Interviewer: A tryptophan on a strand, beside a helix bearing both oily and acidic side chains, marks this site on the DNA polymerase beta subunit from Thioalkalivibrio nitratireducens.

The target sequence is: MRNASTIDPHTRSALAAFEPLVRKRYGAHFAGMVLFGSRARGDHRPDSDADVAIFIDATDDPIREQMDIAEDAYQVFLDTGVLIQPWVFTGRPDAPCASPAEGLLNAVEEEGLLF

The starting antibody Fv is: VH: QVQLPESGPRLVKPSETLSLTCSVSGESINKPLDVWTWIRQHPGKGLEWIGNILVNGLRSYSPSLKTRLTISIDTSKNQFYLRLNSATAADTAVYYCARMIPVRGPGGHLGLAMDVWGQGTTVTVSS VL: DIVMTQSPLSLPVTPGEPASISCRSSQSLEYRGRDYTVDWYLQKPGQSPQLLIYLGSNRASGVPDRFSGSGSGTYFTLKISRVEAEDVGVYYCMQTVHYPDTFGQGTKVEIK

Computed backbone of the complex, before any changes:
């Protein structure tokens, strides 16, 4: 994964607002967050979504967890103007569990910035 | 416009696997917050939720079916699937696929609602 | 599991008159400090279900304003201000707040 210092200030502000919400929600089950997509590559438009992969170790209600994270992302949008597009995976950023979304996990590996 | 035709065998023998396909047209299935859903309706009865899948592979299954149930998704084919092992006559029903989307009420709270349904396919489990 | 109980189960109506369907949940639809509500679906004869009301009171696209939803806590209501012949079918409430997702048993609305 690439160096987080390449993230622009607007994206960094949104991620800084988002990370504490996600960490509070998952506590010890939180395994990491990775920015990927155009804002990680640096070729985004001002209105581009910020794609964020969120890794947790397990969940009993994965659909509700995804919706809870989407509410956190919406609050960040209201506060910062940057819309975060969350993607939940199990495992760790360096050892993700198998997923039918392997193309997304490949993008996370190739473009991802840990923060 | 989004359409969700269901397909698969209409007659399944007891103990065999009930397998259905939902083909999504008019939109990509590859969206992070859309929830792809199976529902069934027994003859003369109400609706029963079977389970959900997100494109990232996270799944939620009805507790009464979860030991026999697999829901899977293939984004390259824009399809998702239902497999129910060890079928019995009690599995005879009309099976629907549906899209659940995030919806917002006053105050910005997110919920889920099934805004698009397939036409349904009847599966009979019989000798 | 949350049990969703609808009343009445059968509702014969006269066109032009109002109709009301209730839905009661076995526990509050509160989740992490937020009050959630039910969604309402209509299954017309021979058709797939269709969304009528989401998040308790919001009409889905194309749904006439004679349909309204309300309620909170454990008690939810769908009202039809003036029933029309096209409104016949089975109405279902649904909650998606607490796993597993559950439907009410349905209310069959028919012209008497």
């Amino acid at each position: 994964m690439r160096n987080a210092s390449t993230i622009d200030p607007h994206t960094r502000s949104a991620l800084a607002a988002f990370e504490p919400l996600v960490r509070k929600r998952y506590g010890a089950h939180f395994a990491g967050m990775v920015l990927f997509g155009s804002r990680a590559r640096g070729d985004h438009r001002p209105d581009s979504d910020a794609d964020v992969a969120i890794f947790i170790d397990a969940t009993d209600d994965p659909i509700r967890e995804q919706m809870d994270i989407a509410e956190d992302a919406y609050q960040v949008f209201l506060d910062t103007g940057v819309l975060i597009q969350p993607w939940v995976f199990t495992g760790r950023p360096d050892a993700p569990c198998a997923s039918p979304a392997e193309g997304l996990l490949n993008a996370v590996e190739e473009e991802g910035l840990l923060f | 416009q989004v359409q969700l035709p269901e397909s698969g065998p209409r007659l399944v023998k007891p103990s065999e696997t009930l397998s259905l396909t939902c083909s999504v047209s008019g939109e990509s299935i590859n969206k992070p917050l859309d929830v792809w859903t199976w529902i069934r309706q027994h003859p003369g009865k109400g609706l029963e939720w079977i389970g959900n899948i997100l494109v990232n592979g996270l799944r939620s299954y009805s507790p009464s079916l979860k030991t026999r149930l697999t829901i899977s998704i293939d984004t390259s084919k824009n399809q998702f699937y239902l497999r129910l092992n060890s079928a019995t006559a009690a599995d005879t029903a009309v099976y629907y696929c549906a899209r659940m989307i995030p919806v917002r009420g006053p105050g910005g709270h997110l919920g889920l609602a099934m805004d698009v349904w397939g036409q349904g396919t009847t599966v009979t489990v019989s000798s | 599991d949350i049990v969703m109980t609808q009343s009445p189960l059968s509702l014969p109506v006269t066109p032009g008159e109002p109709a009301s369907i209730s839905c009661r949940s076995s526990q509050s639809l509160e989740y992490r400090g937020r009050d959630y509500t039910v969604d309402w679906y209509l299954q017309k004869p021979g058709q797939s279900p269709q969304l009528l009301i989401y998040l308790g009171s919001n009409r889905a696209s194309g749904v006439p304003d004679r349909f309204s939803g309300s309620g909170s806590g454990t008690y939810f209501t769908l009202k039809i201000s003036r029933v029309e012949a096209e409104d016949v079918g089975v109405y279902y409430c649904m909650q998606t707040v607490h796993y597993p997702d559950t439907f009410g048993q349905g209310t069959k609305v028919e012209i008497k």

How do the two meet?

Designer: All structures and binding effects here are computed, not measured. Numbering is sequential along each chain, and residues without a VH or VL label are the target's. CDR-H1 and CDR-H2 cover Trp87 and the start of the helix, CDR-H3 lies over Met67, and CDR-L1 faces Asp68 and Glu71.

Interviewer: Does threonine in place of VH Ser60 compromise recognition of the target?

Designer: No, predicted recognition is unaffected. In CDR-H2, serine grazes Ile63, while threonine, with its extra methyl group, rests against Pro62. That contact brings no clear advantage, so the starting design stays.

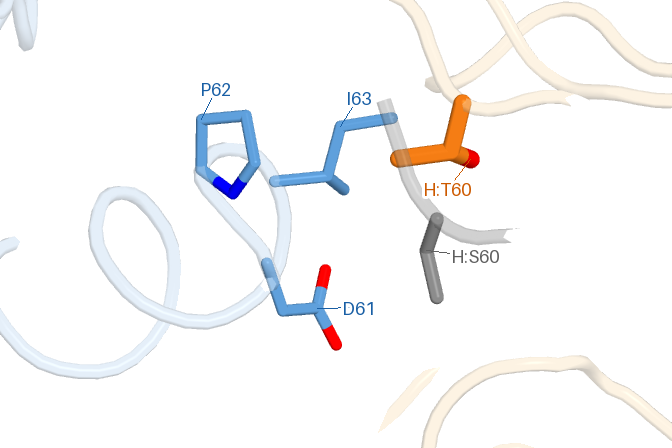
Threonine (orange) in place of VH Ser60 (gray), with the target's Asp61, Pro62 and Ile63 in blue. Dashes in these pictures mark polar contacts in a single prediction; some don't hold up in repeat predictions, and the text doesn't count them.

Interviewer: Would leucine in place of VL Arg32 loosen the binder's hold?

Designer: Unlikely; the predicted hold stays about the same. This CDR-L1 arginine forms a salt bridge with Asp68 but sits near the positive Arg25, whereas leucine hardly reaches either. Losing an attraction and a repulsion together may even out. Arginine stays.

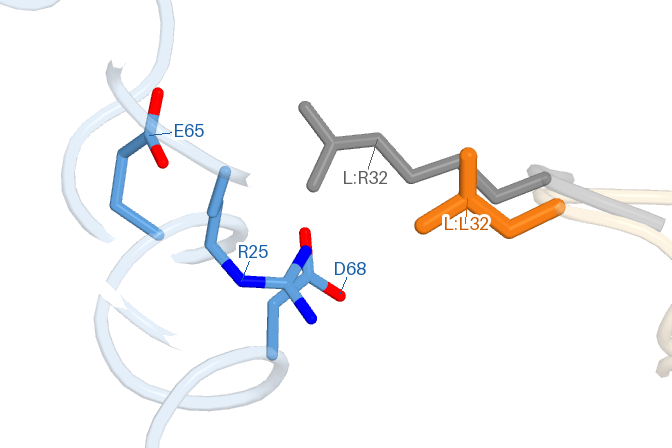
Leucine in place of VL Arg32, with Arg25, Glu65 and Asp68.

Interviewer: The next step puts phenylalanine in place of VH Asn30, asparagine in place of VH Pro32, threonine in place of VH Ser60 and arginine in place of VL Tyr31. Would this variant improve our hit?

Designer: Yes, a predicted improvement, and it becomes the best design so far. In CDR-H1, VH Phe30 lies against Trp87, which asparagine only brushed. VH Asn32 keeps proline's contact with Trp87 and backbone hydrogen bond to Gln66, and adds a bond to the backbone of Pro86. VH Thr60 again meets Pro62.

VL Arg31 replaces tyrosine's hydrogen bond to Asp68 with salt bridges to Glu65 and Asp68, though it lies against the like-charged Arg64. Aromatic packing and charge pairing are both plausible contributors, but this step cannot separate them.

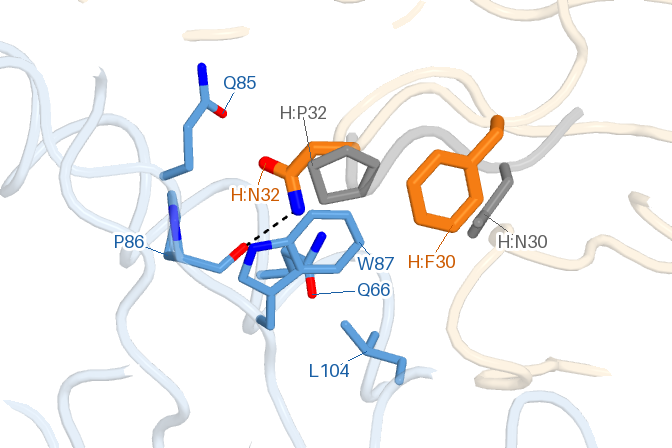
Asparagine in place of VH Pro32 and phenylalanine in place of VH Asn30, with Gln66, Gln85, Pro86 and Trp87.

Interviewer: What happens to binding with valine in place of VH Leu58?

Designer: It is roughly unchanged in the prediction. This CDR-H2 leucine spans Pro62 and Val88, and the shorter valine reaches only Pro62, suggesting that this Val88 contact is dispensable. Leucine is retained.

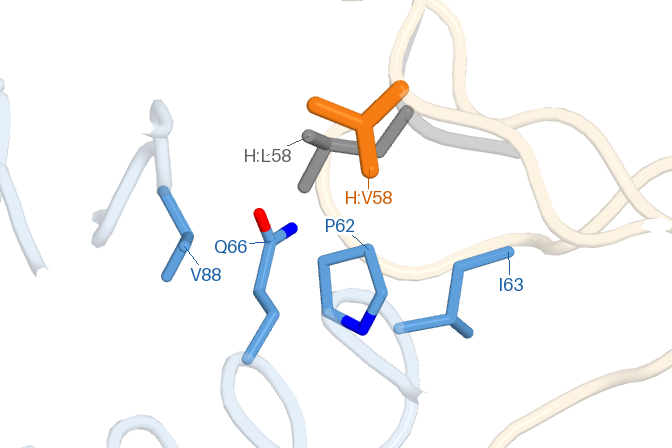
Valine in place of VH Leu58, with Pro62, Ile63, Gln66 and Val88.

Interviewer: Does lysine in place of VL Asn58 weaken or strengthen binding?

Designer: It strengthens predicted binding and is carried forward. Neither side chain at this CDR-L2 position makes steady contact with the target, so direct contacts don't explain it. Elsewhere, VH Thr60 gains packing with Ile63 and VH Leu110 with Met67, while Arg64 trades its contacts with VL Tyr36 for a backbone hydrogen bond with VL Thr96.

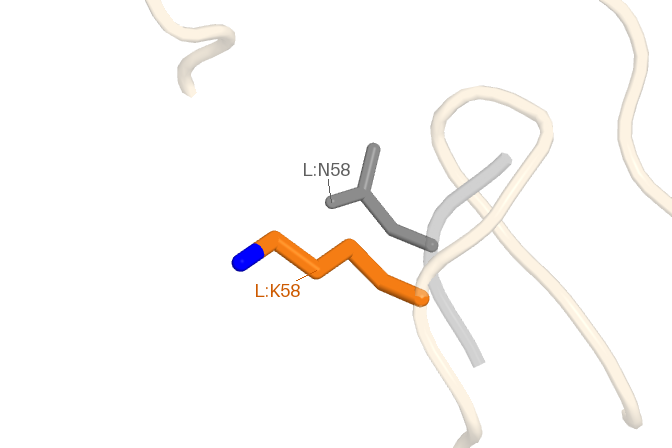
Lysine in place of VL Asn58, with no target residue near enough to draw.

Interviewer: Would the binder bind better or worse with proline back in place of VH Asn32?

Designer: Neither; binding is expected to be similar. Proline gives up the hydrogen bonds to Gln85 and Pro86, but fits against Gln85 and Trp87 and keeps the backbone bond to Gln66. Asparagine therefore seems unnecessary for the earlier gain, although it stays in the design.

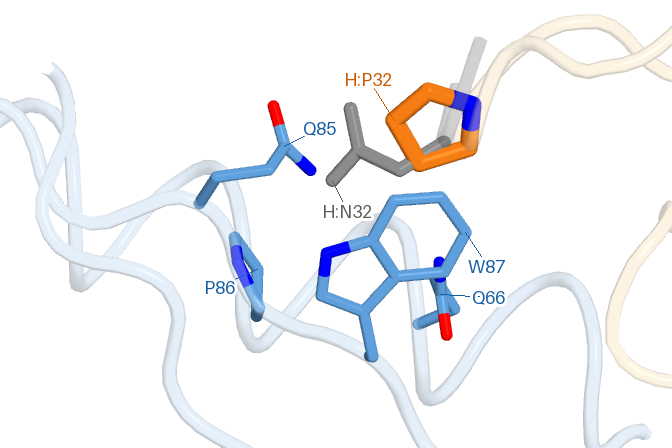
Proline in place of VH Asn32, with Gln66, Gln85, Pro86 and Trp87.

Interviewer: Does asparagine in place of VL Arg32 compromise recognition?

Designer: No, modelled recognition is about the same. Arginine by now pairs with both Glu65 and Asp68, still beside Arg25, while asparagine simply hydrogen-bonds to Asp68. As with leucine, relief from repulsion may offset the lost attraction. The substitution is not kept.

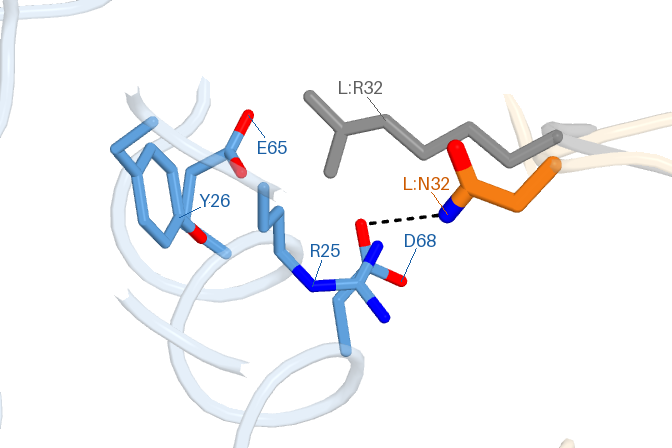
Asparagine in place of VL Arg32, with Arg25, Tyr26, Glu65 and Asp68.

Interviewer: Would valine in place of VH Leu112 compromise the hold on the target?

Designer: Yes, the predicted hold loosens, so leucine stays. From CDR-H3 it presses against Met67, which valine scarcely reaches. CDR-H1 also changes: VH Phe30 loses Trp87, and VH Asn32 loses its bonds to Gln66 and Gln85. New packing between VH Pro102 and Met67 apparently cannot make up for the shorter side chain.

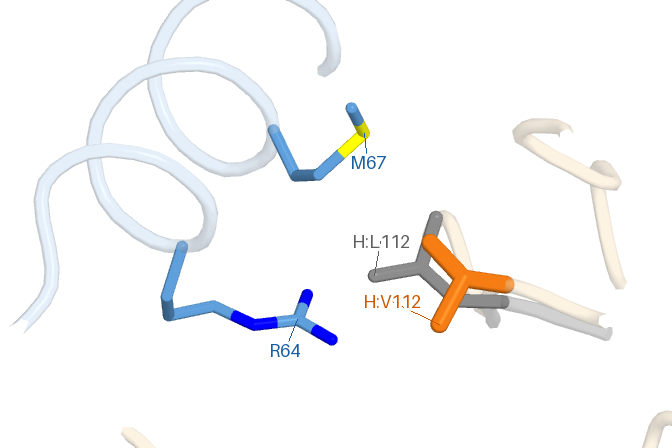
Valine in place of VH Leu112, with Arg64 and Met67.

Interviewer: Take arginine in place of VH Leu58, asparagine in place of VH Arg104, methionine in place of VH Leu112 and leucine in place of VL Arg32. Would that improve on the best design so far?

Designer: No, it is a large predicted setback, and none of it is kept. VH Arg58 retains Pro62 and Val88 and adds a salt bridge to Glu65, and VH Met112 still covers Met67. But VH Asn104 largely loses arginine's packing against Tyr74, VL Leu32 gives up the salt bridges, and Gln66 loses its bonds with VH Asn32 and VH Asn56. The VL substitution was neutral alone in the starting design, and no single change can be blamed here.

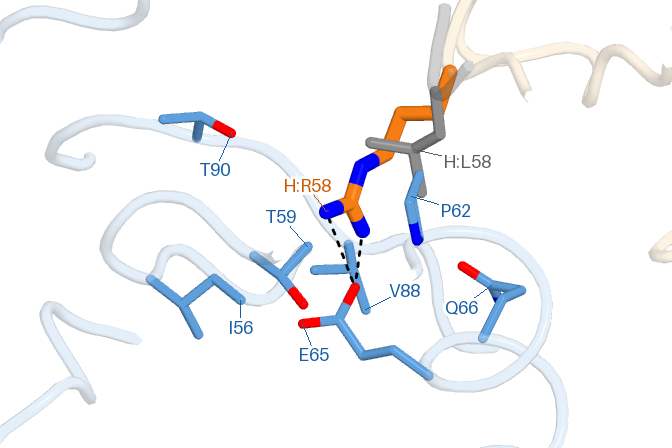
Arginine in place of VH Leu58, with Pro62, Glu65, Gln66 and Val88.

Interviewer: What happens with isoleucine in place of VH Phe30, asparagine in place of VH His109, arginine in place of VH Leu110 and glutamine in place of VL Tyr99?

Designer: Predicted binding gets far weaker, and the set is dropped. VH Ile30 loses Trp87, VH Asn109 loses a faint contact with Glu71, and VL Gln99 in CDR-L3 only skims Asp61, where tyrosine packed. VH Arg110 forms salt bridges with Asp68 and Glu71, but lacks leucine's Met67 packing and backbone bonds to Arg64 and Glu71. Added charge pairing seems a poor trade for these combined losses.

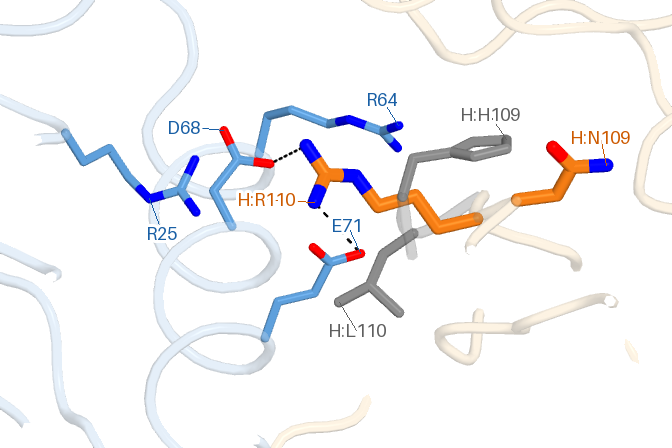
Arginine in place of VH Leu110 and asparagine in place of VH His109, with the old binder overlaid on the new pose beside Arg64, Asp68 and Glu71.

Interviewer: Consider phenylalanine in place of VH Leu33, leucine in place of VL Arg31, tyrosine in place of VL Arg32 and threonine in place of VL Val97. Does that weaken or strengthen binding?

Designer: It greatly weakens computed binding, so the best design so far stands. VH Leu33 sits on Met67 and Ala70, whereas the bulkier phenylalanine meets Gln66 instead. Both CDR-L1 positions lose their salt bridges to Glu65 and Asp68, and VL position 97 remains marginal. Removing both positive charges may cost more than removing one, but the altered VH packing could matter too.

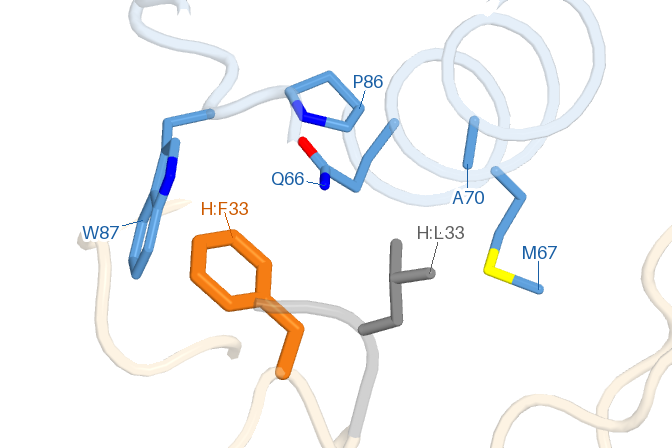
Phenylalanine in place of VH Leu33, with Gln66, Met67, Ala70 and Trp87.

Interviewer: Would the binder do better or worse with valine in place of VH Leu110?

Designer: Worse, by the prediction, so leucine remains. Valine keeps the same backbone bonds and still touches Met67 and Glu71, so its own contacts don't explain the drop. Its shorter, branched shape may shift the fit, since VH Phe30 loses Trp87 and VH Asn32 loses its bonds to Gln66 and Gln85.

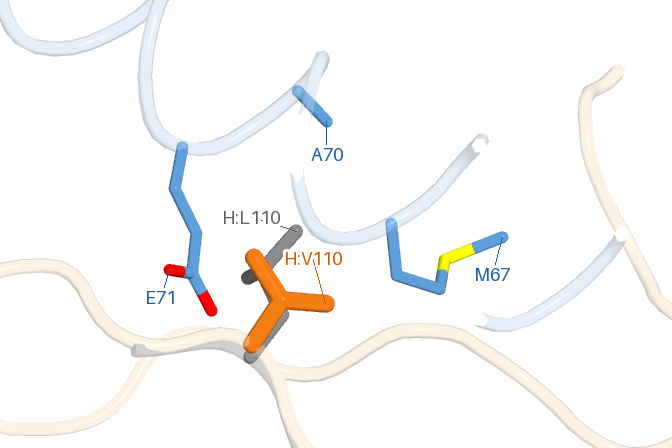
Valine in place of VH Leu110, with Met67, Ala70 and Glu71.

Interviewer: Does glycine in place of VH Leu54 compromise recognition?

Designer: No, predicted recognition improves, making this the best design so far. The CDR-H2 leucine lies against Ile63 and Gln66, while glycine has only a glancing contact with Ile63. VH Leu33 and VH Leu58 now close in on Gln66, and VH Thr60 trades Pro62 packing for a hydrogen bond to Asp61. Removing bulk may let the neighbours settle better, even though the backbone bond between VH Asn32 and Gln66 goes.

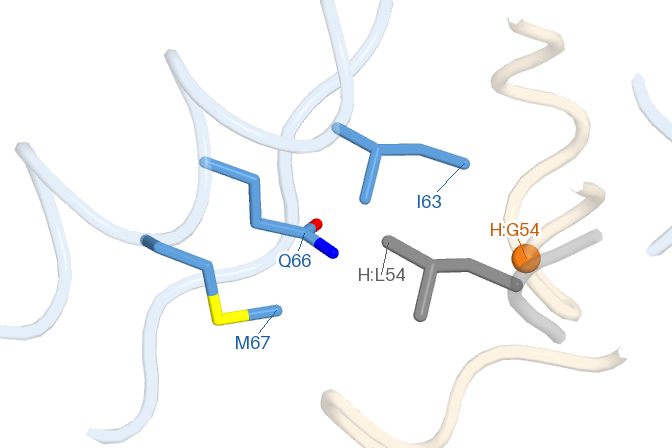
Glycine in place of VH Leu54, with Ile63, Gln66 and Met67.

Interviewer: Would proline in place of VH Arg59 loosen the hold?

Designer: Yes, the modelled hold weakens, and arginine stays. Both residues make only slight contact with Pro62, so the effect looks indirect. Proline restricts the backbone and may reshape CDR-H2. In neighbouring CDR-H1, VH Phe30 loses Trp87, and VH Asn32 loses its bonds to Gln85 and Pro86.

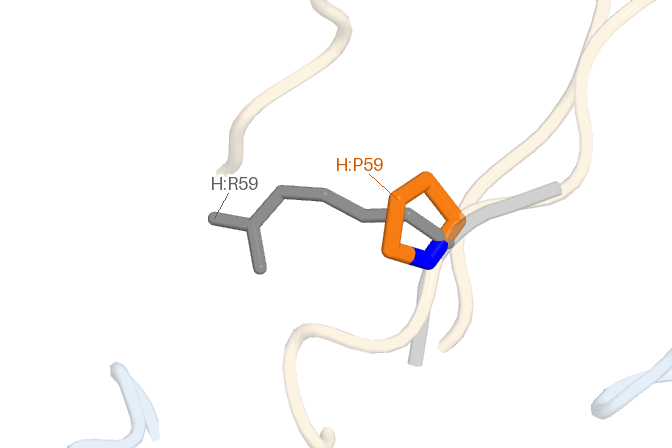
Proline in place of VH Arg59, with no target residue near enough to draw.

Interviewer: Which design comes out best overall?

Designer: The one carrying VH Phe30, VH Asn32, VH Gly54, VH Thr60, VL Arg31 and VL Lys58. It is predicted to bind far better than the start, with a confidently modelled interface.

Its sequence is: VH: QVQLPESGPRLVKPSETLSLTCSVSGESIFKNLDVWTWIRQHPGKGLEWIGNIGVNGLRTYSPSLKTRLTISIDTSKNQFYLRLNSATAADTAVYYCARMIPVRGPGGHLGLAMDVWGQGTTVTVSS VL: DIVMTQSPLSLPVTPGEPASISCRSSQSLERRGRDYTVDWYLQKPGQSPQLLIYLGSKRASGVPDRFSGSGSGTYFTLKISRVEAEDVGVYYCMQTVHYPDTFGQGTKVEIK

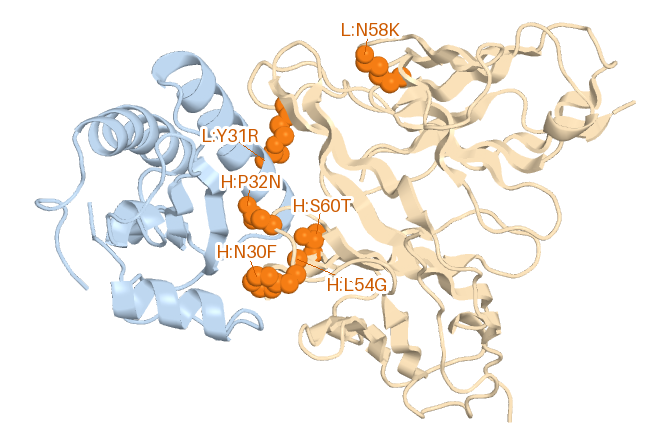
The whole final complex, with the target pale blue, the binder pale orange and side chains that differ from the start as orange spheres.

Interviewer: So what does this target want from a binder?

Designer: The predictions favor hydrophobic cover over Met67 and Ala70, supplied by leucines at VH positions 33, 110 and 112. They also appear to favor an aromatic ring at VH position 30 against Trp87 and positive charge in CDR-L1 facing Glu65 and Asp68, though the evidence for both comes mainly from combined steps. VH Asn56 bonds to Gln66 and the Val88 backbone, and VL Arg34 pairs with Glu71, but no step varies them.

Glycine is favored over leucine at VH position 54, and lysine over asparagine at VL position 58, despite little or no direct contact. There is room for proline at VH position 32, valine at VH position 58, and leucine or asparagine at VL position 32. The predictions argue against valine at VH position 110 or 112, proline at VH position 59, and combinations that sacrifice packing on Met67, Tyr74 or Trp87, even when they add salt bridges.